Designing a minibinder against the gliding motility lipoprotein GldH

The target is GldH, a gliding motility lipoprotein from Bacteroidota, and the sequence used here may cover only one domain. The site lies mostly on its beta strands, where exposed backbone runs beside a mix of hydrophobic and charged side chains.

Target sequence: MAFILTSCDRNRVFDENKEIQNTVWNRHNIISFKVPVTDTLSINKIFVNIRHGGQYEKSNIYIFINIIDPSGNKLRDTVNCILADDKGKWYGSGLGDIFSCQILYKNNISFPHSGNYTFELEQAMRIDNLKNVEDVGIRVEKIK

Starting minibinder, 64 residues: MKEFFSFLEYGEVLGQLDLGDYLLAFFRDVNGDKKVTLYEKDEDENTLYYLDTVKLPADFEVNF

Modelled complex:
């Protein structure tokens, strides 16, 4: 049996994650992604990717998102990433004590210009050192 | 006039109002609901701060 482990992700424009050093996300640690966009006609979703440990102490994580367009103009936003239901059960999936979530940030949008968009993520929990965050990331996928 | 960045909402663009320190972006979303997004402008940093999106009454008219 010839088996190929592939992730066939036909609508992916971008999907990258960055590891949080020592699983502690310091409030001054900005995690940055360069998202090259050539297609300004497609309609997209944008997700924030979160991987966290089971000992994460809250049911959510507030994230500041700063987006810098190819010309240096900026959009600043806040996303409330809900990680658990009201009974404390994690929504995320994965193996062992690690939970992977994709949090919808934007739906039904297009990029107004082609070029490199910089996405900067900061935790906004008002906690200097937010523990048990494994990775954070950005996913952009086409809808149409 | 300074340029600002925001994503383009899919649906119908209804208009914009520039209120100096604030920008209102009016649209009809994919479900047919009229909505307005409020941004605060920082012209020195060419930055929009997203504040909120509010659903408008169905009979609201955008004529500006």

The structures and all effects on binding described here are a prediction model's estimates, and none has been measured.

At the start, the binder's fourth strand pairs with the backbone of target Lys74 and Arg76. A loop near the binder's N-terminus lays Phe5 and Phe7 on a hydrophobic patch around target Ile67 and Leu75, and hydrogen bonds to the backbone of target Asn108 and Ser110. Each step makes one or more substitutions in the binder and is compared with the working design, the best one so far.

The first step changes Tyr50 to Asn, and the modelled interface deteriorates sharply. Tyr50, on the fourth strand, makes a backbone hydrogen bond with target Arg76 and rests against target Asp77. With Asn, the model cannot place the binder reliably. The backbone groups are unchanged, so the likely cost is the loss of a broad ring, together with Asn's weaker preference for strands. The starting design stays.

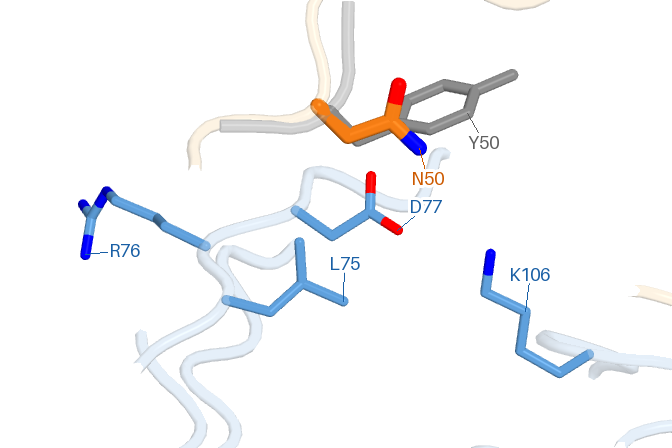
Tyr50 to Asn near target Leu75, Arg76, Asp77 and Lys106, with the old side chain gray, the new one orange and target residues blue. Each close-up shows one of several predicted models, with close polar atoms joined by dashes; the discussion ignores those that don't recur across predictions.

The second step combines Leu8 to Phe, Glu9 to His and Asn31 to Asp, and is computed to be strongly favorable. The pose shifts. His9 takes over Leu8's backbone bond to target Ser110 and its contact with Pro112, whereas Glu9 only grazed the target. Phe8 settles on target Ile46, Ile67, Leu75, Ile109 and Phe111, much of the patch that Phe7 first covered. Binder Phe7 moves toward target Asp69 and Lys74, and binder Phe5 loses contacts. Position 31 stays clear of the target. Adjacent rings plausibly cover this nonpolar surface well, though no single substitution can be credited. All three enter the working design.

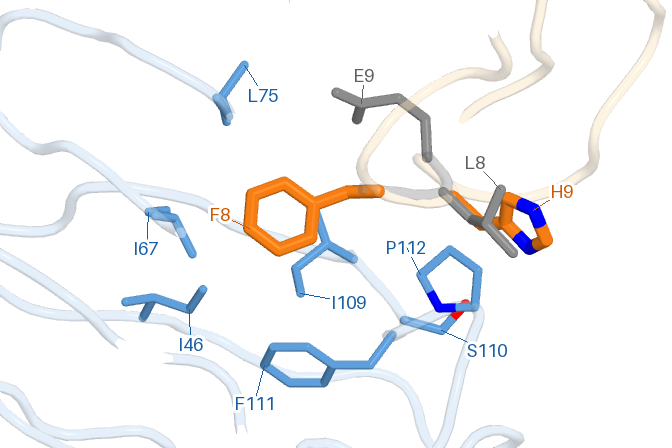
Leu8 to Phe and Glu9 to His, with target Ile46, Ile67, Leu75, Ile109, Ser110, Phe111 and Pro112.

The third step makes Phe7 to Tyr, Gly11 to Glu and Leu48 to Tyr, which together are expected to hurt badly. Phe7 had lain against target Ile67, Asp69, Lys74, Leu75 and Tyr117, Gly11 had skimmed target Asn108, and Leu48 had paired with the target strand. The variant has no dependable pose. A hydroxyl in a snug site or a stiffer loop could be responsible, and the set is dropped.

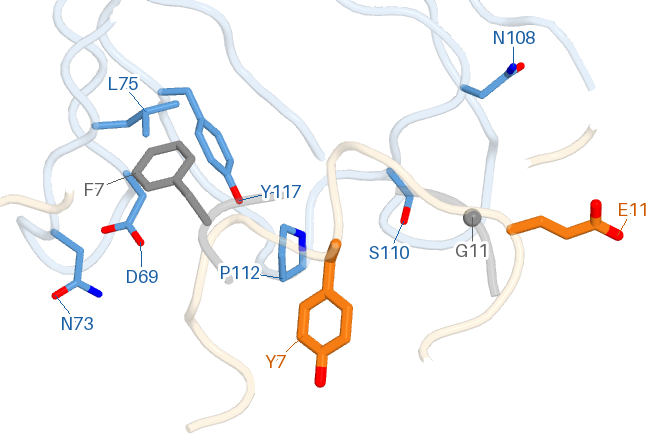
Phe7 to Tyr and Gly11 to Glu, laid onto the earlier pose near target Asp69, Leu75, Asn108 and Tyr117.

With Phe8 to Leu, Leu48 to Tyr and Tyr50 to Trp in the fourth step, the modelled interface deteriorates greatly. Leu8 still reaches target Ile67, Ile109 and Phe111 but loses Ile46 and Leu75, and binder Phe7 slips off target Ile67 and Asp69. Tyr48 keeps the strand pairing, and Trp50 adds contacts with target Leu75 and Lys106. Poorer filling of the hydrophobic patch may outweigh those additions. None of the three is kept.

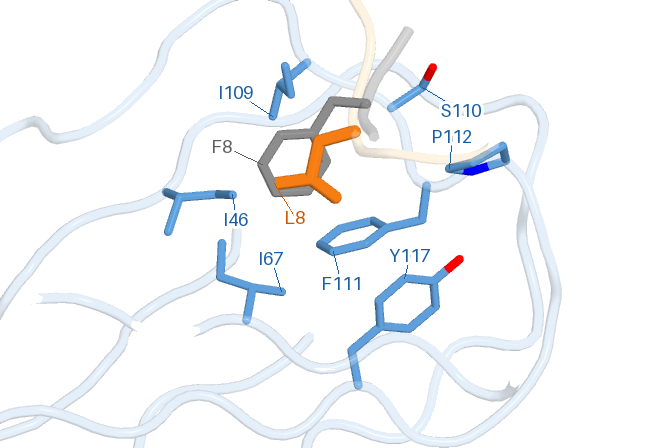
Phe8 to Leu, with target Ile46, Ile67, Ile109 and Phe111.

The fifth step, Lys2 to Phe, Asn46 to Tyr and Tyr50 to His, is computed to be highly unfavorable. Position 2 loses a marginal touch with target Asn73. Tyr46 keeps the backbone bond to target Lys74 and leans on that residue, but gives up Asn46's hydrogen bonds to target Gly72 and Asn73. His50 stays paired with target Arg76 and gains a hydrogen bond to Asp77. The lost bonds or the smaller ring at 50 may be the cost, and the working design is unchanged.

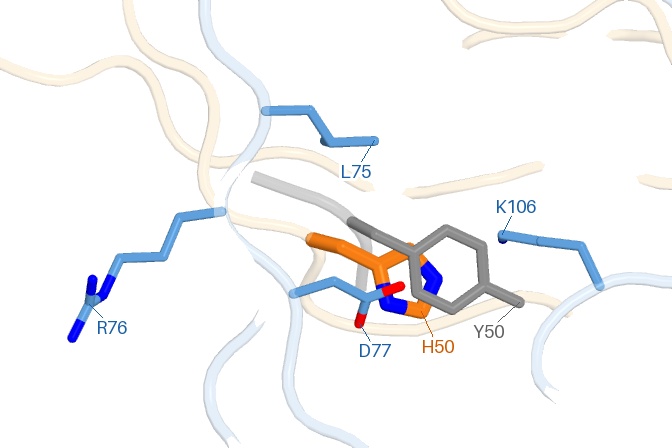
Tyr50 to His, with target Leu75, Arg76, Asp77 and Lys106.

The sixth step brings Tyr10 to Trp, Tyr39 to Trp and Thr47 to Phe, and the predicted harm is large. The original side chains touch target Ile109, Leu75 and Lys74 respectively. All three replacements are bulkier, and the binder no longer finds a convincing position. Crowding is a reasonable guess, and the substitutions are discarded.

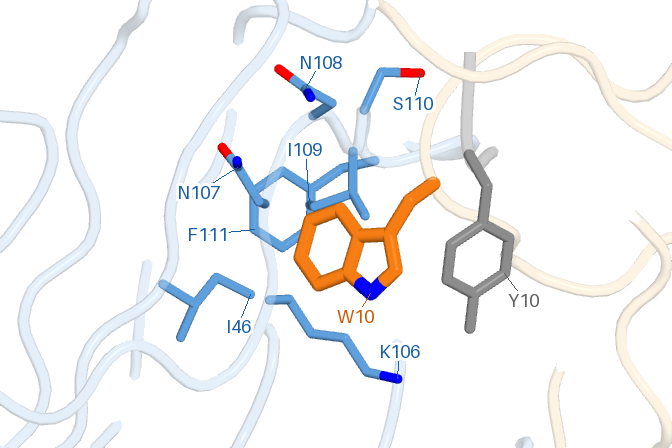
Tyr10 to Trp, laid onto the earlier pose near target Ile46, Lys106, Asn108 and Ile109.

In the seventh step, Phe7 to Ala, Tyr39 to Trp and Leu48 to Gln are expected to hurt severely. No trustworthy complex emerges. Ala removes the ring between target Ile67, Leu75 and Tyr117, which probably leaves a gap, but the changes at 39, beside target Leu75, and at 48, in the paired strand, may share the blame. The working design stands.

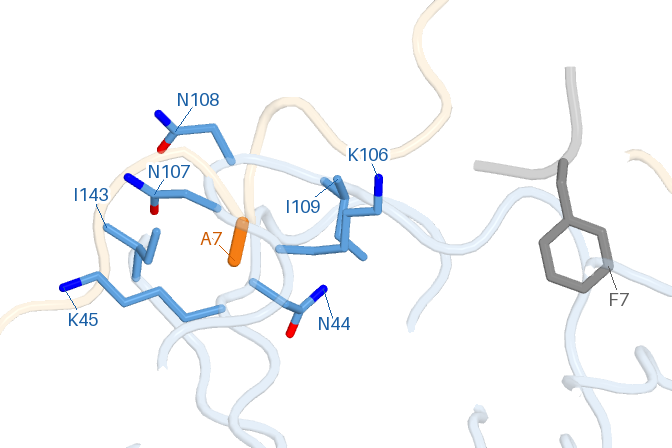
Phe7 to Ala, laid onto the earlier pose, with target Asn44, Lys45, Lys106, Asn108 and Ile109.

The eighth step changes only Val30 to Thr, and the modelled interface improves. Val30, in a peripheral loop, lay against target Asn108, while Thr30 just brushes target Ile43. The contacts do not explain the gain, though a polar side chain of similar shape may suit an exposed rim. Thr30 is carried forward.

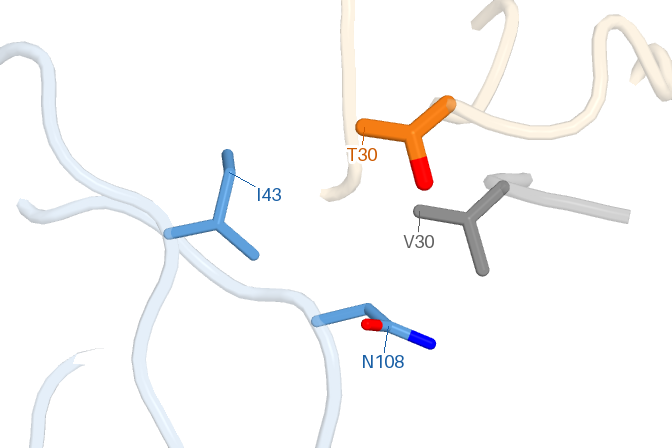
Val30 to Thr, with target Ile43 and Asn108.

Leu48 to Met, the ninth step, is computed to be unfavorable. Both residues make the same backbone hydrogen bonds to target Lys74 and Arg76, so the contacts offer no reason for the difference. The working design keeps Leu48.

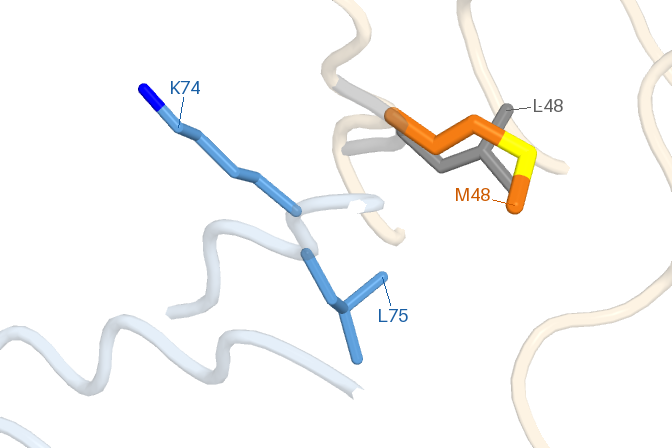
Leu48 to Met, with target Lys74 and Leu75.

The tenth step joins Glu45 to Lys, Leu48 to Phe and Tyr50 to Lys, and the modelled interface deteriorates drastically. The binder's placement becomes uncertain. Glu45 had been loosely in touch with target Lys74, and positions 48 and 50 had carried the strand pairing. Added positive charge near target Lys74 and Arg76 could be repulsive, and position 50 again loses its ring. The set is rejected.

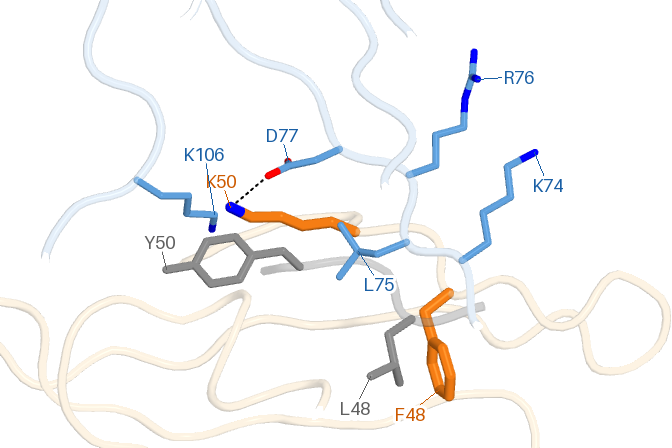
Tyr50 to Lys and Leu48 to Phe, with target Lys74, Leu75, Arg76, Asp77 and Lys106.

The eleventh step makes Phe5 to Lys, Glu45 to Pro and Leu48 to Met, and is expected to help. Phe5 had no lasting target contact by now, and neither Lys5 nor Pro45 makes one. Met48 preserves the pairing. Binder Phe7 gains target Asn73, binder Thr47 gains target Arg76, and binder Tyr50 gains target Leu75. Binder Asn46 loses its bonds to target Gly72 and Asn73, so those appear dispensable here. Since Met48 alone was unfavorable, the gain seems to depend on one or both of its companions, perhaps through Pro stiffening the loop before the strand. All three join the working design.

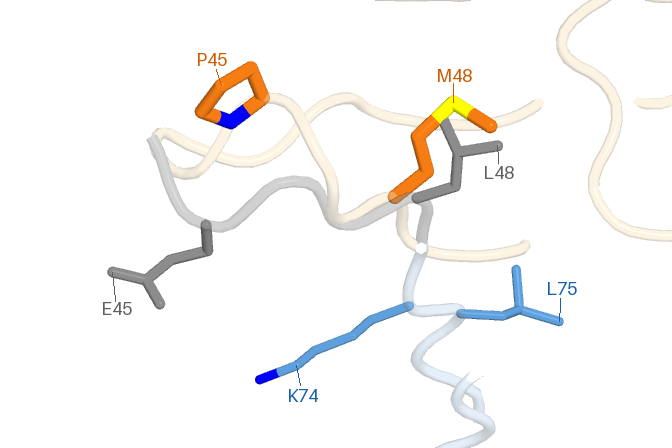
Leu48 to Met and Glu45 to Pro, with target Lys74 and Leu75.

The twelfth step tries Phe7 to Tyr alone, and it is computed to be very unfavorable. Phe7 sits among target Ile67, Asp69, Asn73, Lys74, Leu75 and Tyr117, and adding a hydroxyl leaves the model without a credible pose. The site probably lacks room for that oxygen, or buries it without a suitable partner. This could also account for the third step. Phe7 remains.

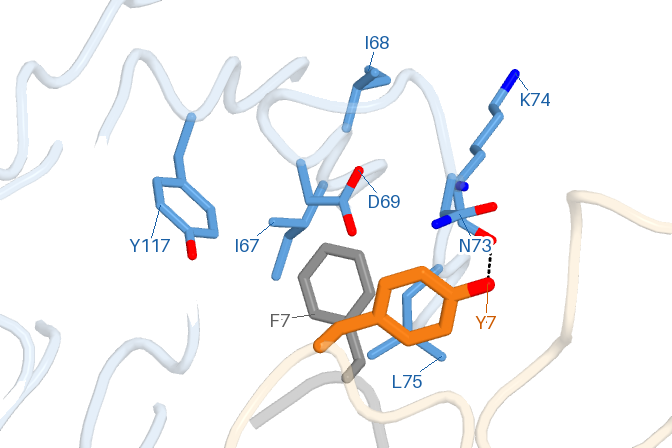
Phe7 to Tyr, with target Ile67, Asp69, Asn73, Lys74, Leu75 and Tyr117.

For Phe8 to Tyr, Tyr39 to Trp and Met48 to Ser, the thirteenth step, the modelled interface deteriorates steeply. No reliable arrangement is found. Phe8 had nestled among target Ile46, Ile67, Leu75, Ile109 and Phe111, where a hydroxyl would likely be poorly satisfied. Extra bulk at 39 and a much smaller side chain at 48 are also possible causes. Nothing is carried forward.

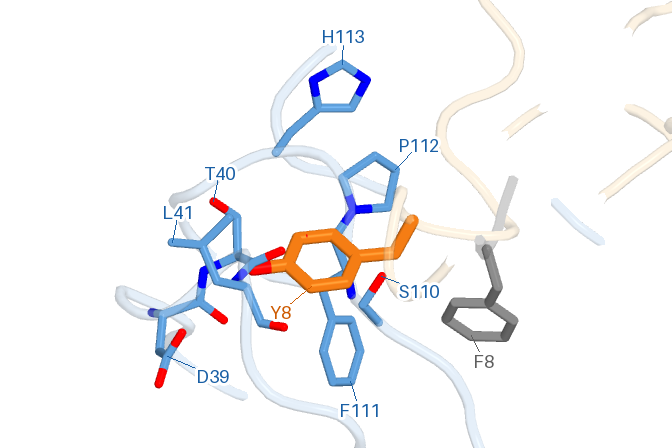
Phe8 to Tyr, laid onto the earlier pose, with target Leu41, Ser110, Phe111 and Pro112.

The fourteenth step, Tyr10 to Phe, is expected to hurt considerably. Tyr10 hydrogen bonds to target Lys106 and touches Ile109. Phe10 loses that bond and moves onto target Ile46, Ile67 and Phe111, the patch Phe8 uses, while binder Phe7 leaves target Asn73, Lys74 and Leu75. The hydroxyl seems to keep this ring at the rim and the loop in register. Tyr10 is retained.

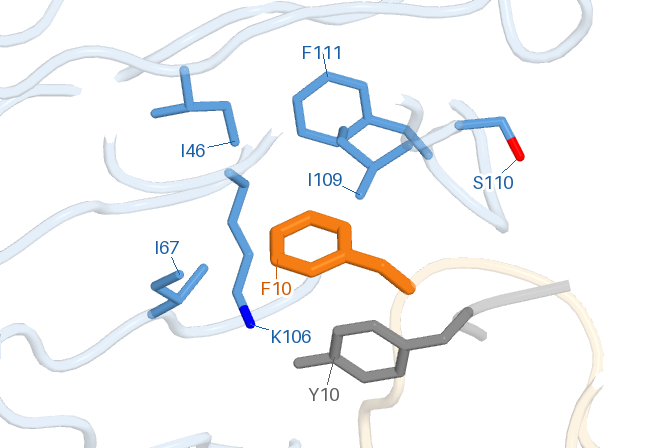
Tyr10 to Phe, with the old binder laid onto the new pose near target Ile46, Ile67, Lys106, Ile109 and Phe111.

In the fifteenth step, His9 to Glu, Leu19 to Ile and Glu61 to Asp are computed to be markedly unfavorable. Glu9 keeps the contacts with target Ser110 and Pro112 and adds a hydrogen bond to Ser110, and binder Tyr49 gains one to target Arg76. However, binder Phe7 loses target Tyr117 and binder Tyr10 loses its bond to target Lys106. Positions 19 and 61 make no steady target contact. A subtly displaced loop is one possible cause, and the set is not adopted.

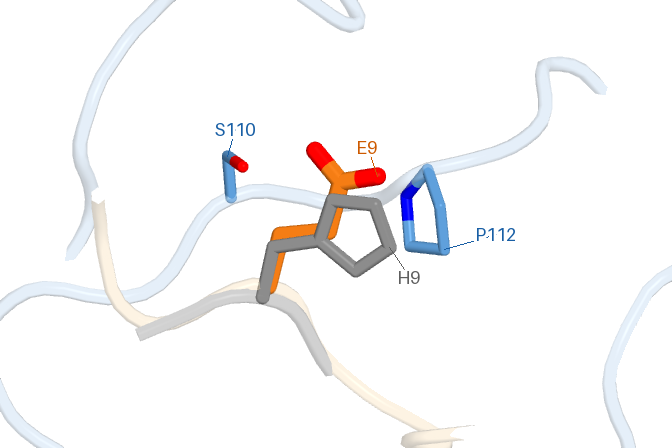
His9 to Glu, with target Ser110 and Pro112.

The sixteenth step makes Met48 to Asp, Tyr49 to Arg and Tyr50 to Trp, and the modelled interface deteriorates heavily. These positions had run along target Lys74 to Asp77, and the variant cannot be docked with any certainty. Asp is a poor strand former, and Arg49 would replace a ring resting on target Arg76 with a like charge, so either might disrupt the pairing. The working design is left as it was.

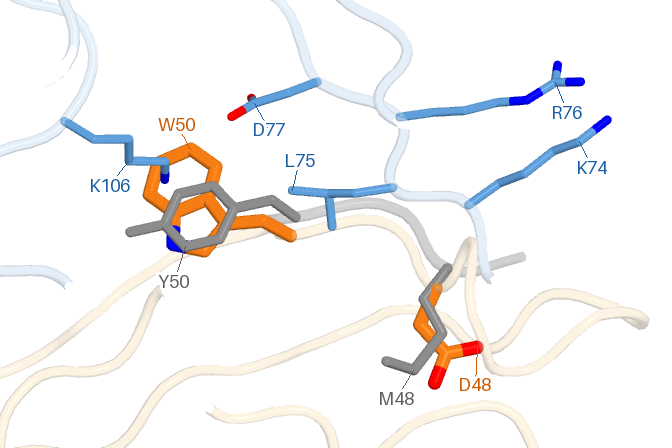
Tyr50 to Trp and Met48 to Asp, laid onto the earlier pose near target Lys74, Leu75, Arg76, Asp77 and Lys106.

The best design overall comes from the eleventh step. It carries Phe5 to Lys, Leu8 to Phe, Glu9 to His, Val30 to Thr, Asn31 to Asp, Glu45 to Pro and Leu48 to Met. Its interface is predicted with confidence and is computed to be far better than the starting one.

Final sequence: MKEFKSFFHYGEVLGQLDLGDYLLAFFRDTDGDKKVTLYEKDEDPNTMYYLDTVKLPADFEVNF

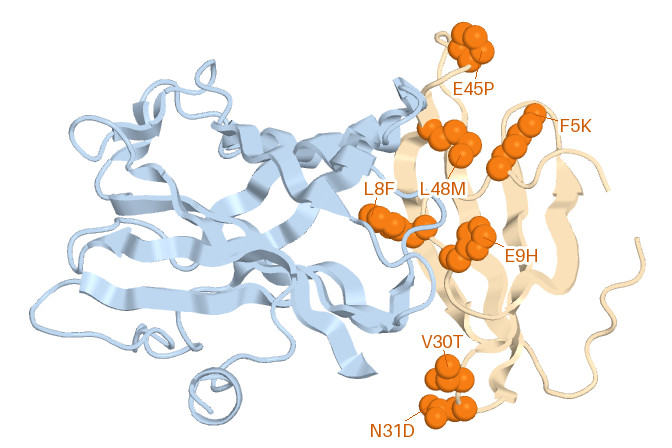
The whole final complex, with the target pale blue, the binder pale orange and side chains that differ from the start as orange spheres.

The predictions favor a binder that grips this target in two ways. One is a loop covering the hydrophobic patch, with Phe at binder position 7 against target Ile67, Leu75 and Tyr117, and Phe at 8 against target Ile46, Ile109 and Phe111. His9 pairs with target Ser110, and Tyr10 offers a hydrogen bond to target Lys106. The other is a strand, binder positions 46 to 50, paired with target Lys74 and Arg76. It fares best with Leu or Met at 48, depending on the other substitutions, and Tyr at 49 and 50, with binder Tyr39 alongside on target Leu75. At the rim, Thr is preferred to Val at 30.

The clearest things to avoid, each tested alone, are Tyr at 7, Phe at 10 and Asn at 50. Leu or Tyr at 8, Trp at 39, and aromatic or polar residues at 48 appear only in unfavorable combinations, so the case against them is less certain. In these models, an added hydrogen bond or a larger ring is no sign of improvement when the loop's rings lose their seats.